Client: My target is 7,8-dihydroneopterin aldolase from Alphaproteobacteria: MAHGRCARRRRMNIRQSTIFVRGLRVDASIGVYPHEHESTQPIFINVRLDLGDTPPPVDDRLGETIDYEAVANQAKLLAKQGHVQLVETLAERLANWCLEDPRVKAVTVRIEKPNALAAADAAGVEITRVCDGKETR

The starting minibinder is: MNLKDLELIAEITIIDDDGEEKVYYVRKYKGEDSQLFVFREDGELVQVFMSIEALKNLRNRESFQLVVNGEVKEVKREQIKSIIIR

Structure prediction before any mutation:
């Protein structure tokens, strides 16, 4: 019976593992209009990291996964750089950083400006980048 | 950030665009490999890595980013002189 249970556990495949940070609020100097250069505004950063078929943790240790706190810290570091004209620029920089870790097979970054349009809850950008596989060789 | 709580685990030496060596210090909390903090000599945080493997594979990327004095700098892999892991 122990081997049968081991076989069933092997078939418990988590090949579509993801890590995410949703709704990370940062006050950023961002935007193209003159008033946006004079003060910061809130933005919300959302990150999803697709890890593919990364094995499940076996020792209940943080090092066996991506620490979403690291993602939040880097996002804040990039967002508090000097003035950035386009939310697309920040999103691309964060996505590039995420893809530097070989465990990240794809990344989706969405950045929302809640104050951009009076009649909308937010406007912003969402990008998805995929590791092209050349680095695995 | 209190540097006394962070142990030095690596040094990254870059040749900048002016041809000068710049050294960056990689630190982490003892017993925790999930975040590696990269500092300039003066203590400015310039990058976070998500693992020791991300650091070891840095040369496998065309470039990586540092945030220095509020500016994002692209460092090409050819500019990496050394990565010394302690």
């Amino acid at each position: 019976m122990a081997h049968g249970r081991c076989a069933r556990r092997r078939r418990m495949n988590i090949r579509q593992s993801t890590i995410f940070v949703r709704g990370l609020r940062v006050d950023a100097s961002i935007g193209v209009y003159p008033h946006e250069h004079e003060s910061t505004q809130p933005i919300f950063i959302n990150v999803r990291l697709d890890l593919g078929d990364t094995p499940p943790p076996v020792d209940d240790r943080l090092g066996e996964t991506i620490d979403y706190e690291a993602v939040a810290n880097q996002a804040k570091l990039l967002a508090k750089q000097g003035h950035v004209q386009l939310v697309e620029t920040l999103a691309e920089r964060l996505a590039n950083w995420c893809l530097e870790d070989p465990r990240v097979k794809a990344v989706t970054v969405r950045i929302e400006k809640p104050n951009a349009l009076a009649a909308a809850d937010a406007a912003g950008v969402e990008i998805t980048r995929v590791c092209d596989g050349k680095e695995t060789r | 950030m209190n540097l006394k709580d962070l142990e030095l685990i690596a040094e990254i030496t870059i040749i900048d665009d002016d041809g000068e060596e710049k050294v960056y210090y990689v630190r982490k909390y003892k017993g925790e490999d999930s975040q590696l903090f990269v500092f300039r000599e003066d203590g400015e945080l310039v990058q976070v890595f998500m693992s020791i493997e991300a650091l070891k594979n840095l040369r496998n990327r065309e470039s990586f980013q540092l945030v220095v004095n509020g500016e994002v700098k692209e460092v090409k892999r050819e500019q990496i002189k050394s990565i010394i892991i302690r």

Where does it sit?

Consultant: The structures and binding effects here are all computed, not measured. The site is largely helical, with the target's hydrophobic I66, A70, L77 and W97 bordered by polar N73 and Q74 and acidic D67, E100 and D101. The binder's fourth strand lies against it, hydrogen-bonding through the V48 backbone to target Q74 and W97. In the following loop, binder M50 rests against target I66, W97, C98 and D101.

Client: What does F49Y+R61E do to that design?

Consultant: Predicted affinity decreases sharply, and no reliable bound arrangement emerges. Binder F49 only grazes target E100, while the binder's loop residue R61 lies against E100 and hydrogen-bonds to the target's L99 backbone. A glutamate there might repel E100, though the substitutions are not separated.

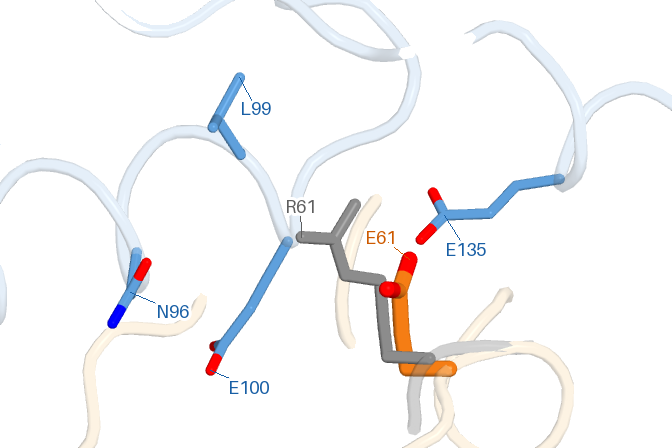
R61E overlaid on the earlier pose, with the old side chain gray, the new one orange, and target N96, L99, E100 and E135 blue. In every panel, a dashed line is a polar contact in that particular model; the text follows the consensus of the predictions, so the two can differ.

Client: And Q35M+Q65N?

Consultant: The predicted effect is strongly negative. Binder Q35, in a loop, hydrogen-bonds to target E69 and N73, and Q65, on the binder's fifth strand, to the target's R93 backbone. The shorter asparagine may fail to reach, but the mutant cannot be placed well enough to tell.

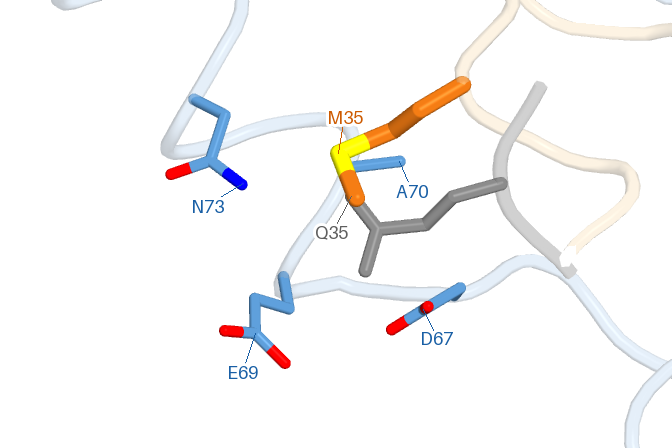
Q35M beside target D67, E69, A70 and N73.

Client: How about F37S+N60E?

Consultant: Predicted affinity decreases. Binder F37, on the third strand, merely brushes target N73, and neither serine there nor either residue at helix position 60 makes a lasting contact. Elsewhere, hydrogen bonds to target D67 and E69 disappear. Removing the ring may unsettle the neighboring binder loop.

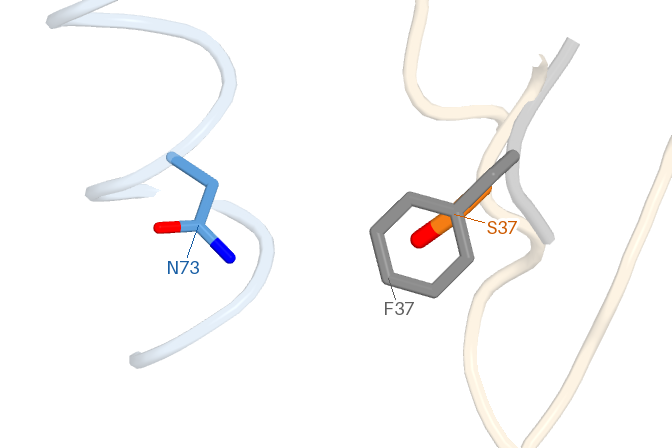
F37S near target N73.

Client: What happens with V46M+M50L?

Consultant: The predicted effect is negative. Either residue at binder position 46, on the fourth strand, hardly reaches target L77. Binder L50 still meets target I66, W97 and D101, but the C98 contact and a backbone hydrogen bond to R103 go, as does the bond from binder Q47 to target Q74. The starting design remains the incumbent.

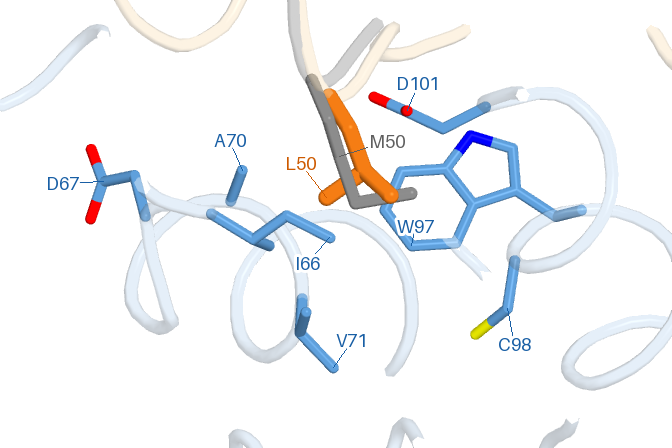
M50L among target I66, W97, C98 and D101.

Client: And V48Y+M50L?

Consultant: Predicted affinity increases greatly, making this the incumbent. Where valine touches target A70 and W97, tyrosine spreads across N73, Q74 and L77, keeping the backbone bonds to Q74 and W97. Binder L50 packs as in the previous mutant, and binder D33 gains a salt bridge to the target's R61 and a backbone bond to its G63. A broad ring covering the helix plausibly helps, although V48Y is never seen alone.

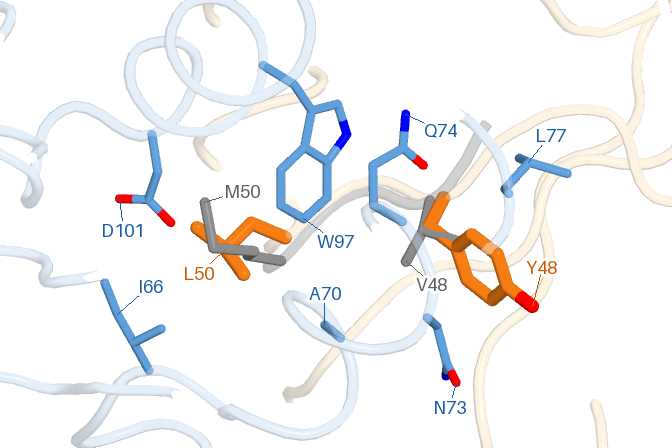
M50L and V48Y with target I66, N73, Q74, L77, W97 and D101.

Client: Building on that, what about Q47L+L50P?

Consultant: There is a large decrease in predicted affinity. Leucine at binder strand position 47 cannot make glutamine's hydrogen bond to target Q74. Proline keeps target W97 and D101 but loses I66, and its rigid backbone may distort the loop.

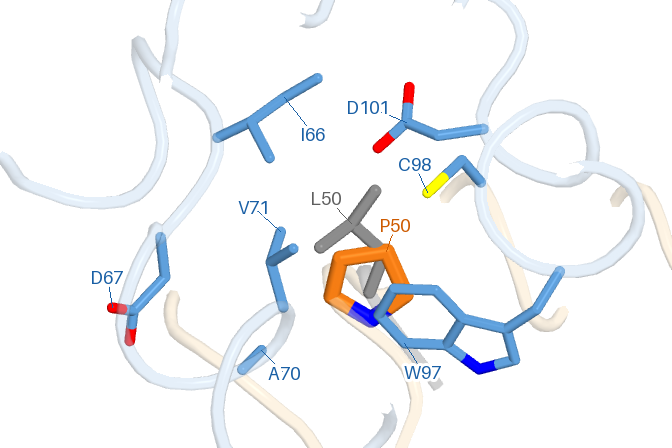
L50P with target I66, W97 and D101.

Client: How does Y48W+E53R fare?

Consultant: Its predicted effect is heavily negative, with no dependable placement. Tryptophan may be too bulky for tyrosine's spot along target N73, Q74 and L77. Alternatively, the trouble may be the charge reversal at binder helix residue E53, which touches target P102, next to the positive R103.

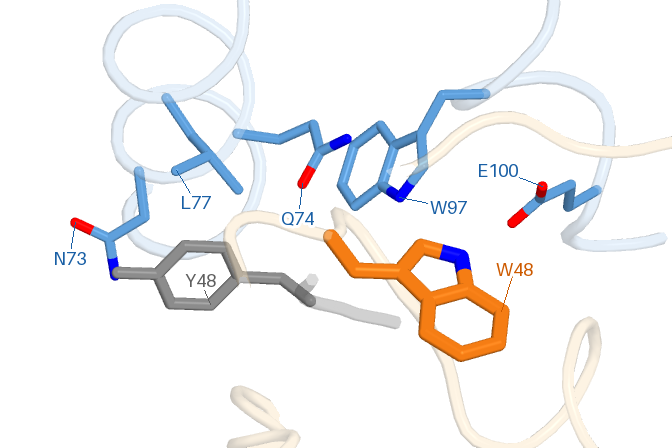
Y48W overlaid on the earlier pose, near target N73, Q74, L77 and W97.

Client: What about D33Y+L50F?

Consultant: Predicted affinity decreases steeply. Phenylalanine reaches further than leucine, adding target L49, A70, V71 and C98, yet binder Y48 loses its backbone bond to target Q74, perhaps because the ring displaces the strand. In the other loop, binder Y33 touches target L62 but gives up the links to target R61 and G63. Extra hydrophobic contact need not repay lost polar bonds.

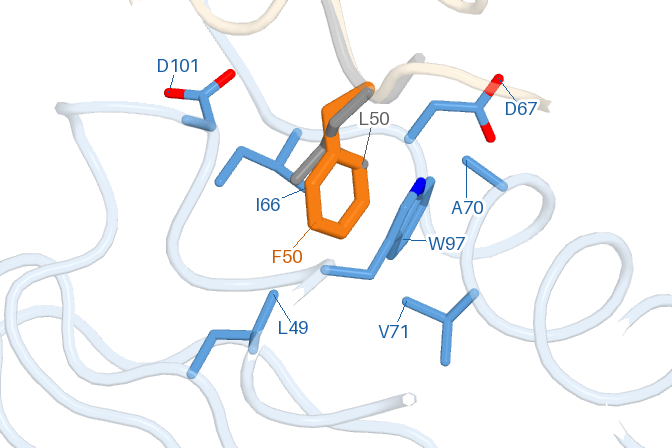
L50F among target L49, I66, A70, V71 and W97.

Client: And Y48P+L50M?

Consultant: The predicted effect is strongly negative, and the binding geometry is unresolved. Methionine at binder position 50 is accommodated in the starting design, so suspicion falls on proline. It lacks both tyrosine's aromatic ring and a backbone NH, just where the strand bonds to target Q74 and W97.

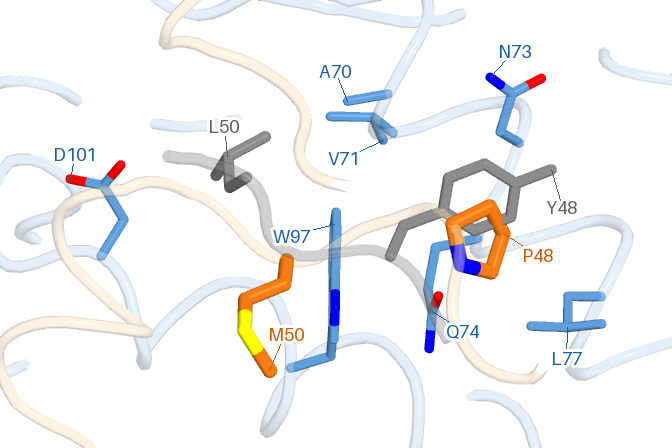
L50M and Y48P overlaid on the earlier pose, with target Q74, L77, W97 and D101.

Client: What does L50Q+R61L give?

Consultant: A large decrease in predicted affinity. Binder Q50 keeps leucine's neighbors and adds a hydrogen bond to the target's C98 backbone, but burying an amide beside I66 and W97 may be costly. Binder L61 still touches target E100 while forfeiting arginine's hydrogen bonds to N96 and L99. Either could be responsible.

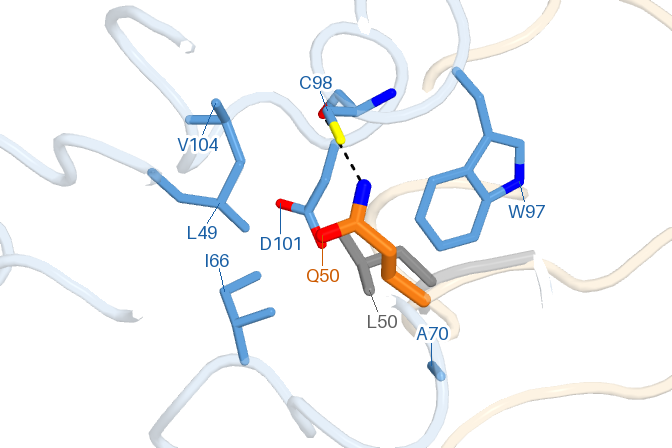
L50Q with target I66, W97, C98 and D101.

Client: How about Y48F+S51K?

Consultant: Predicted affinity decreases greatly, leaving no trustworthy model of the complex. Phenylalanine removes only the hydroxyl of binder Y48. Lysine replaces the binder's small loop serine, which hydrogen-bonds to target D101, and may be too long for that role despite its complementary charge.

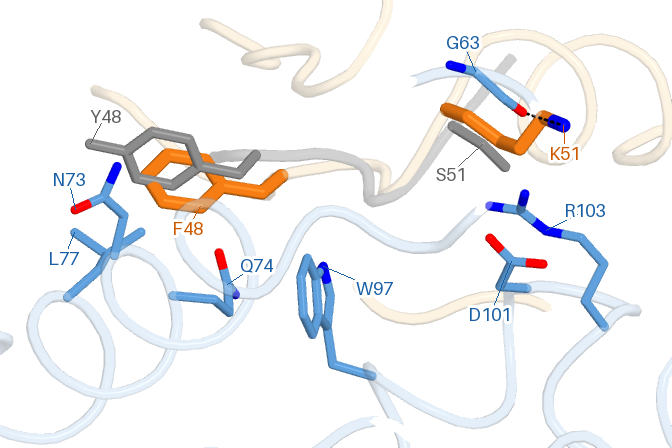
Y48F and S51K with target N73, Q74, L77, D101 and R103.

Client: And Q35M+Q47S?

Consultant: The predicted effect is positive, and this mutant becomes the incumbent. Binder M35 stays against target A70 but loses the hydrogen bond to N73, while binder S47 loses the one to target Q74 and only skims the surface. The contacts do not explain the gain. Q35M also appears in the earlier Q35M+Q65N mutant, so its partner or the background evidently matters.

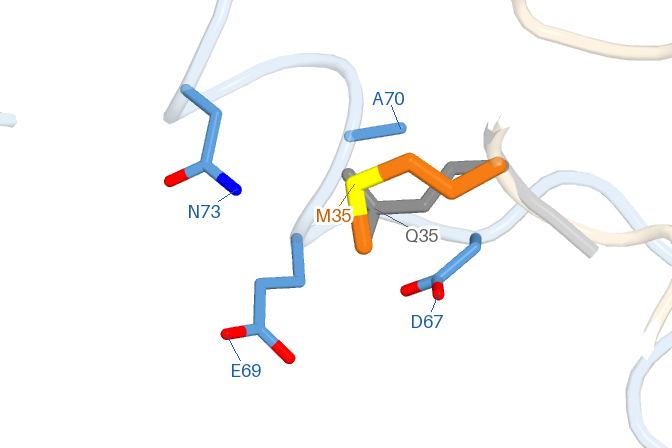
Q35M near target D67, E69, A70 and N73.

Client: From there, what does S34P+A54L do?

Consultant: Predicted affinity decreases. In this incumbent, binder loop residue S34 hydrogen-bonds to target D67; proline keeps touching L62 and D67 but has no hydroxyl to offer. Binder L54 meets target E100 and D101 as alanine does, yet its helix neighbors E53 and N57 lose their target contacts, possibly from crowding.

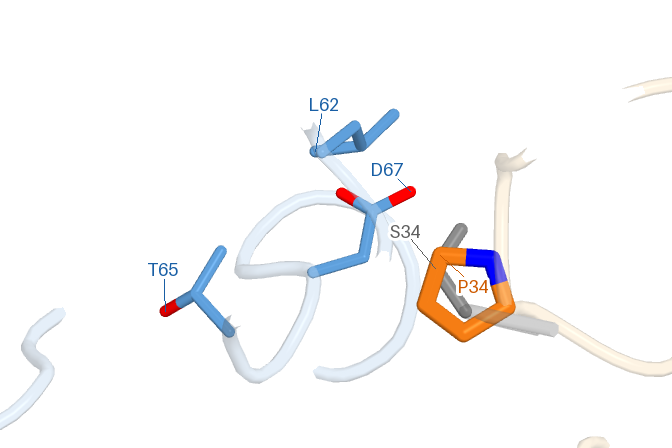
S34P beside target L62, T65 and D67.

Client: What about Y48T+S51N?

Consultant: The predicted effect is severely negative, and the mutant has no clear position on the target. Threonine is probably too small to span target N73, Q74 and L77, and asparagine may not reproduce serine's bond to target D101.

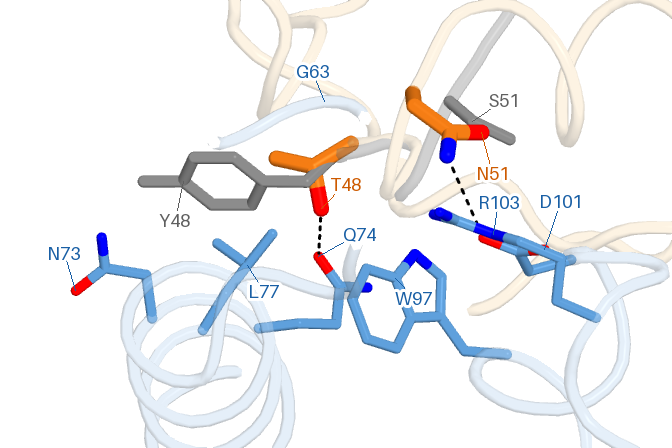
Y48T and S51N with target N73, Q74, L77, D101 and R103.

Client: And S51K+V67M?

Consultant: Predicted affinity decreases sharply. On the binder's fifth strand, methionine extends valine's contact with target L77 to L78 and Q81. Binder K51, however, trades the bond to target D101 for one to the G63 backbone and lies against the target's positive R103. That repulsion could account for both S51K mutants, though neither isolates it.

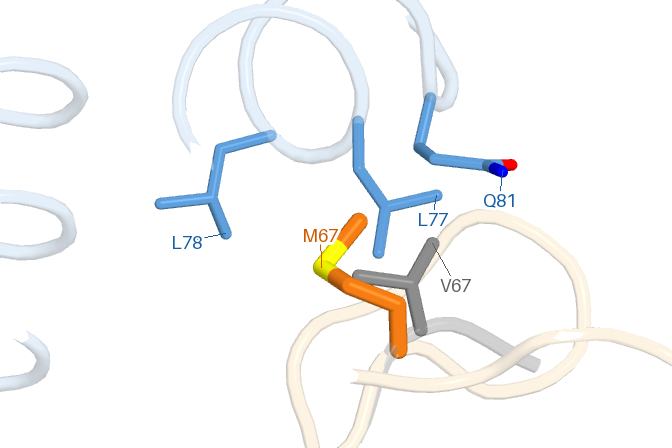
V67M with target L77, L78 and Q81.

Client: How does A54H+N60H compare?

Consultant: Predicted affinity is essentially unchanged, so the incumbent stays. In the binder's helix, H54 adds contact with target W97 and a hydrogen bond to E100, while H60 gives up asparagine's contact with target R137 and scarcely reaches T136. Gains and losses may cancel.

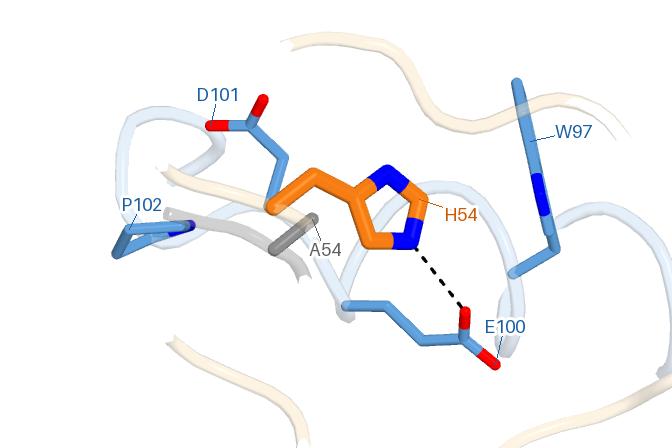
A54H beside target W97, E100, D101 and P102.

Client: Which design is best overall?

Consultant: The one carrying Q35M+Q47S+V48Y+M50L, with a confidently modelled interface and much higher predicted affinity than the start: MNLKDLELIAEITIIDDDGEEKVYYVRKYKGEDSMLFVFREDGELVSYFLSIEALKNLRNRESFQLVVNGEVKEVKREQIKSIIIR

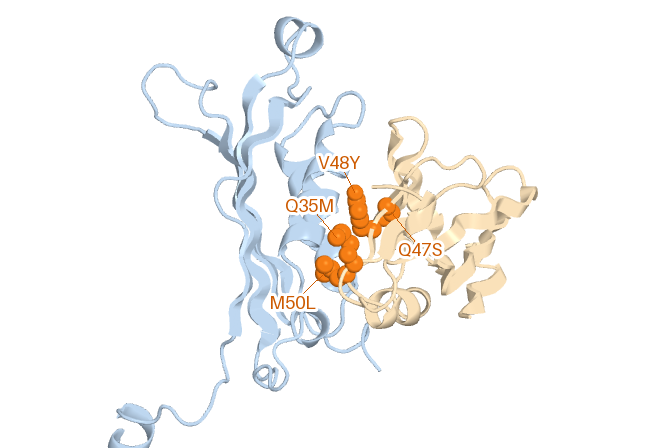
The final complex, with the target pale blue, the binder pale orange, and side chains that differ from the start as orange spheres.

Client: So what does this target want from a binder?

Consultant: The predictions favor a strand whose backbone bonds to target Q74 and W97, with tyrosine at binder position 48 covering target N73, Q74 and L77. Beside it they favor a medium aliphatic residue at 50, such as leucine, against target I66 and W97, and a small hydrogen-bonding serine at 51 for target D101.

Around that core, the favored design keeps binder S34 bonded to target D67, binder R61 and Q65 reaching the target's backbone, and binder V67 against target L77. Methionine at 35 and serine at 47 are favored as a pair, and histidines at 54 and 60 are tolerated together.

Because the substitutions come in pairs, individual warnings are inferences. On the binder, the predictions argue against proline at 34, 48 or 50, replacing Y48, an aromatic or polar residue at 50, lysine at 51, and giving up arginine at 61.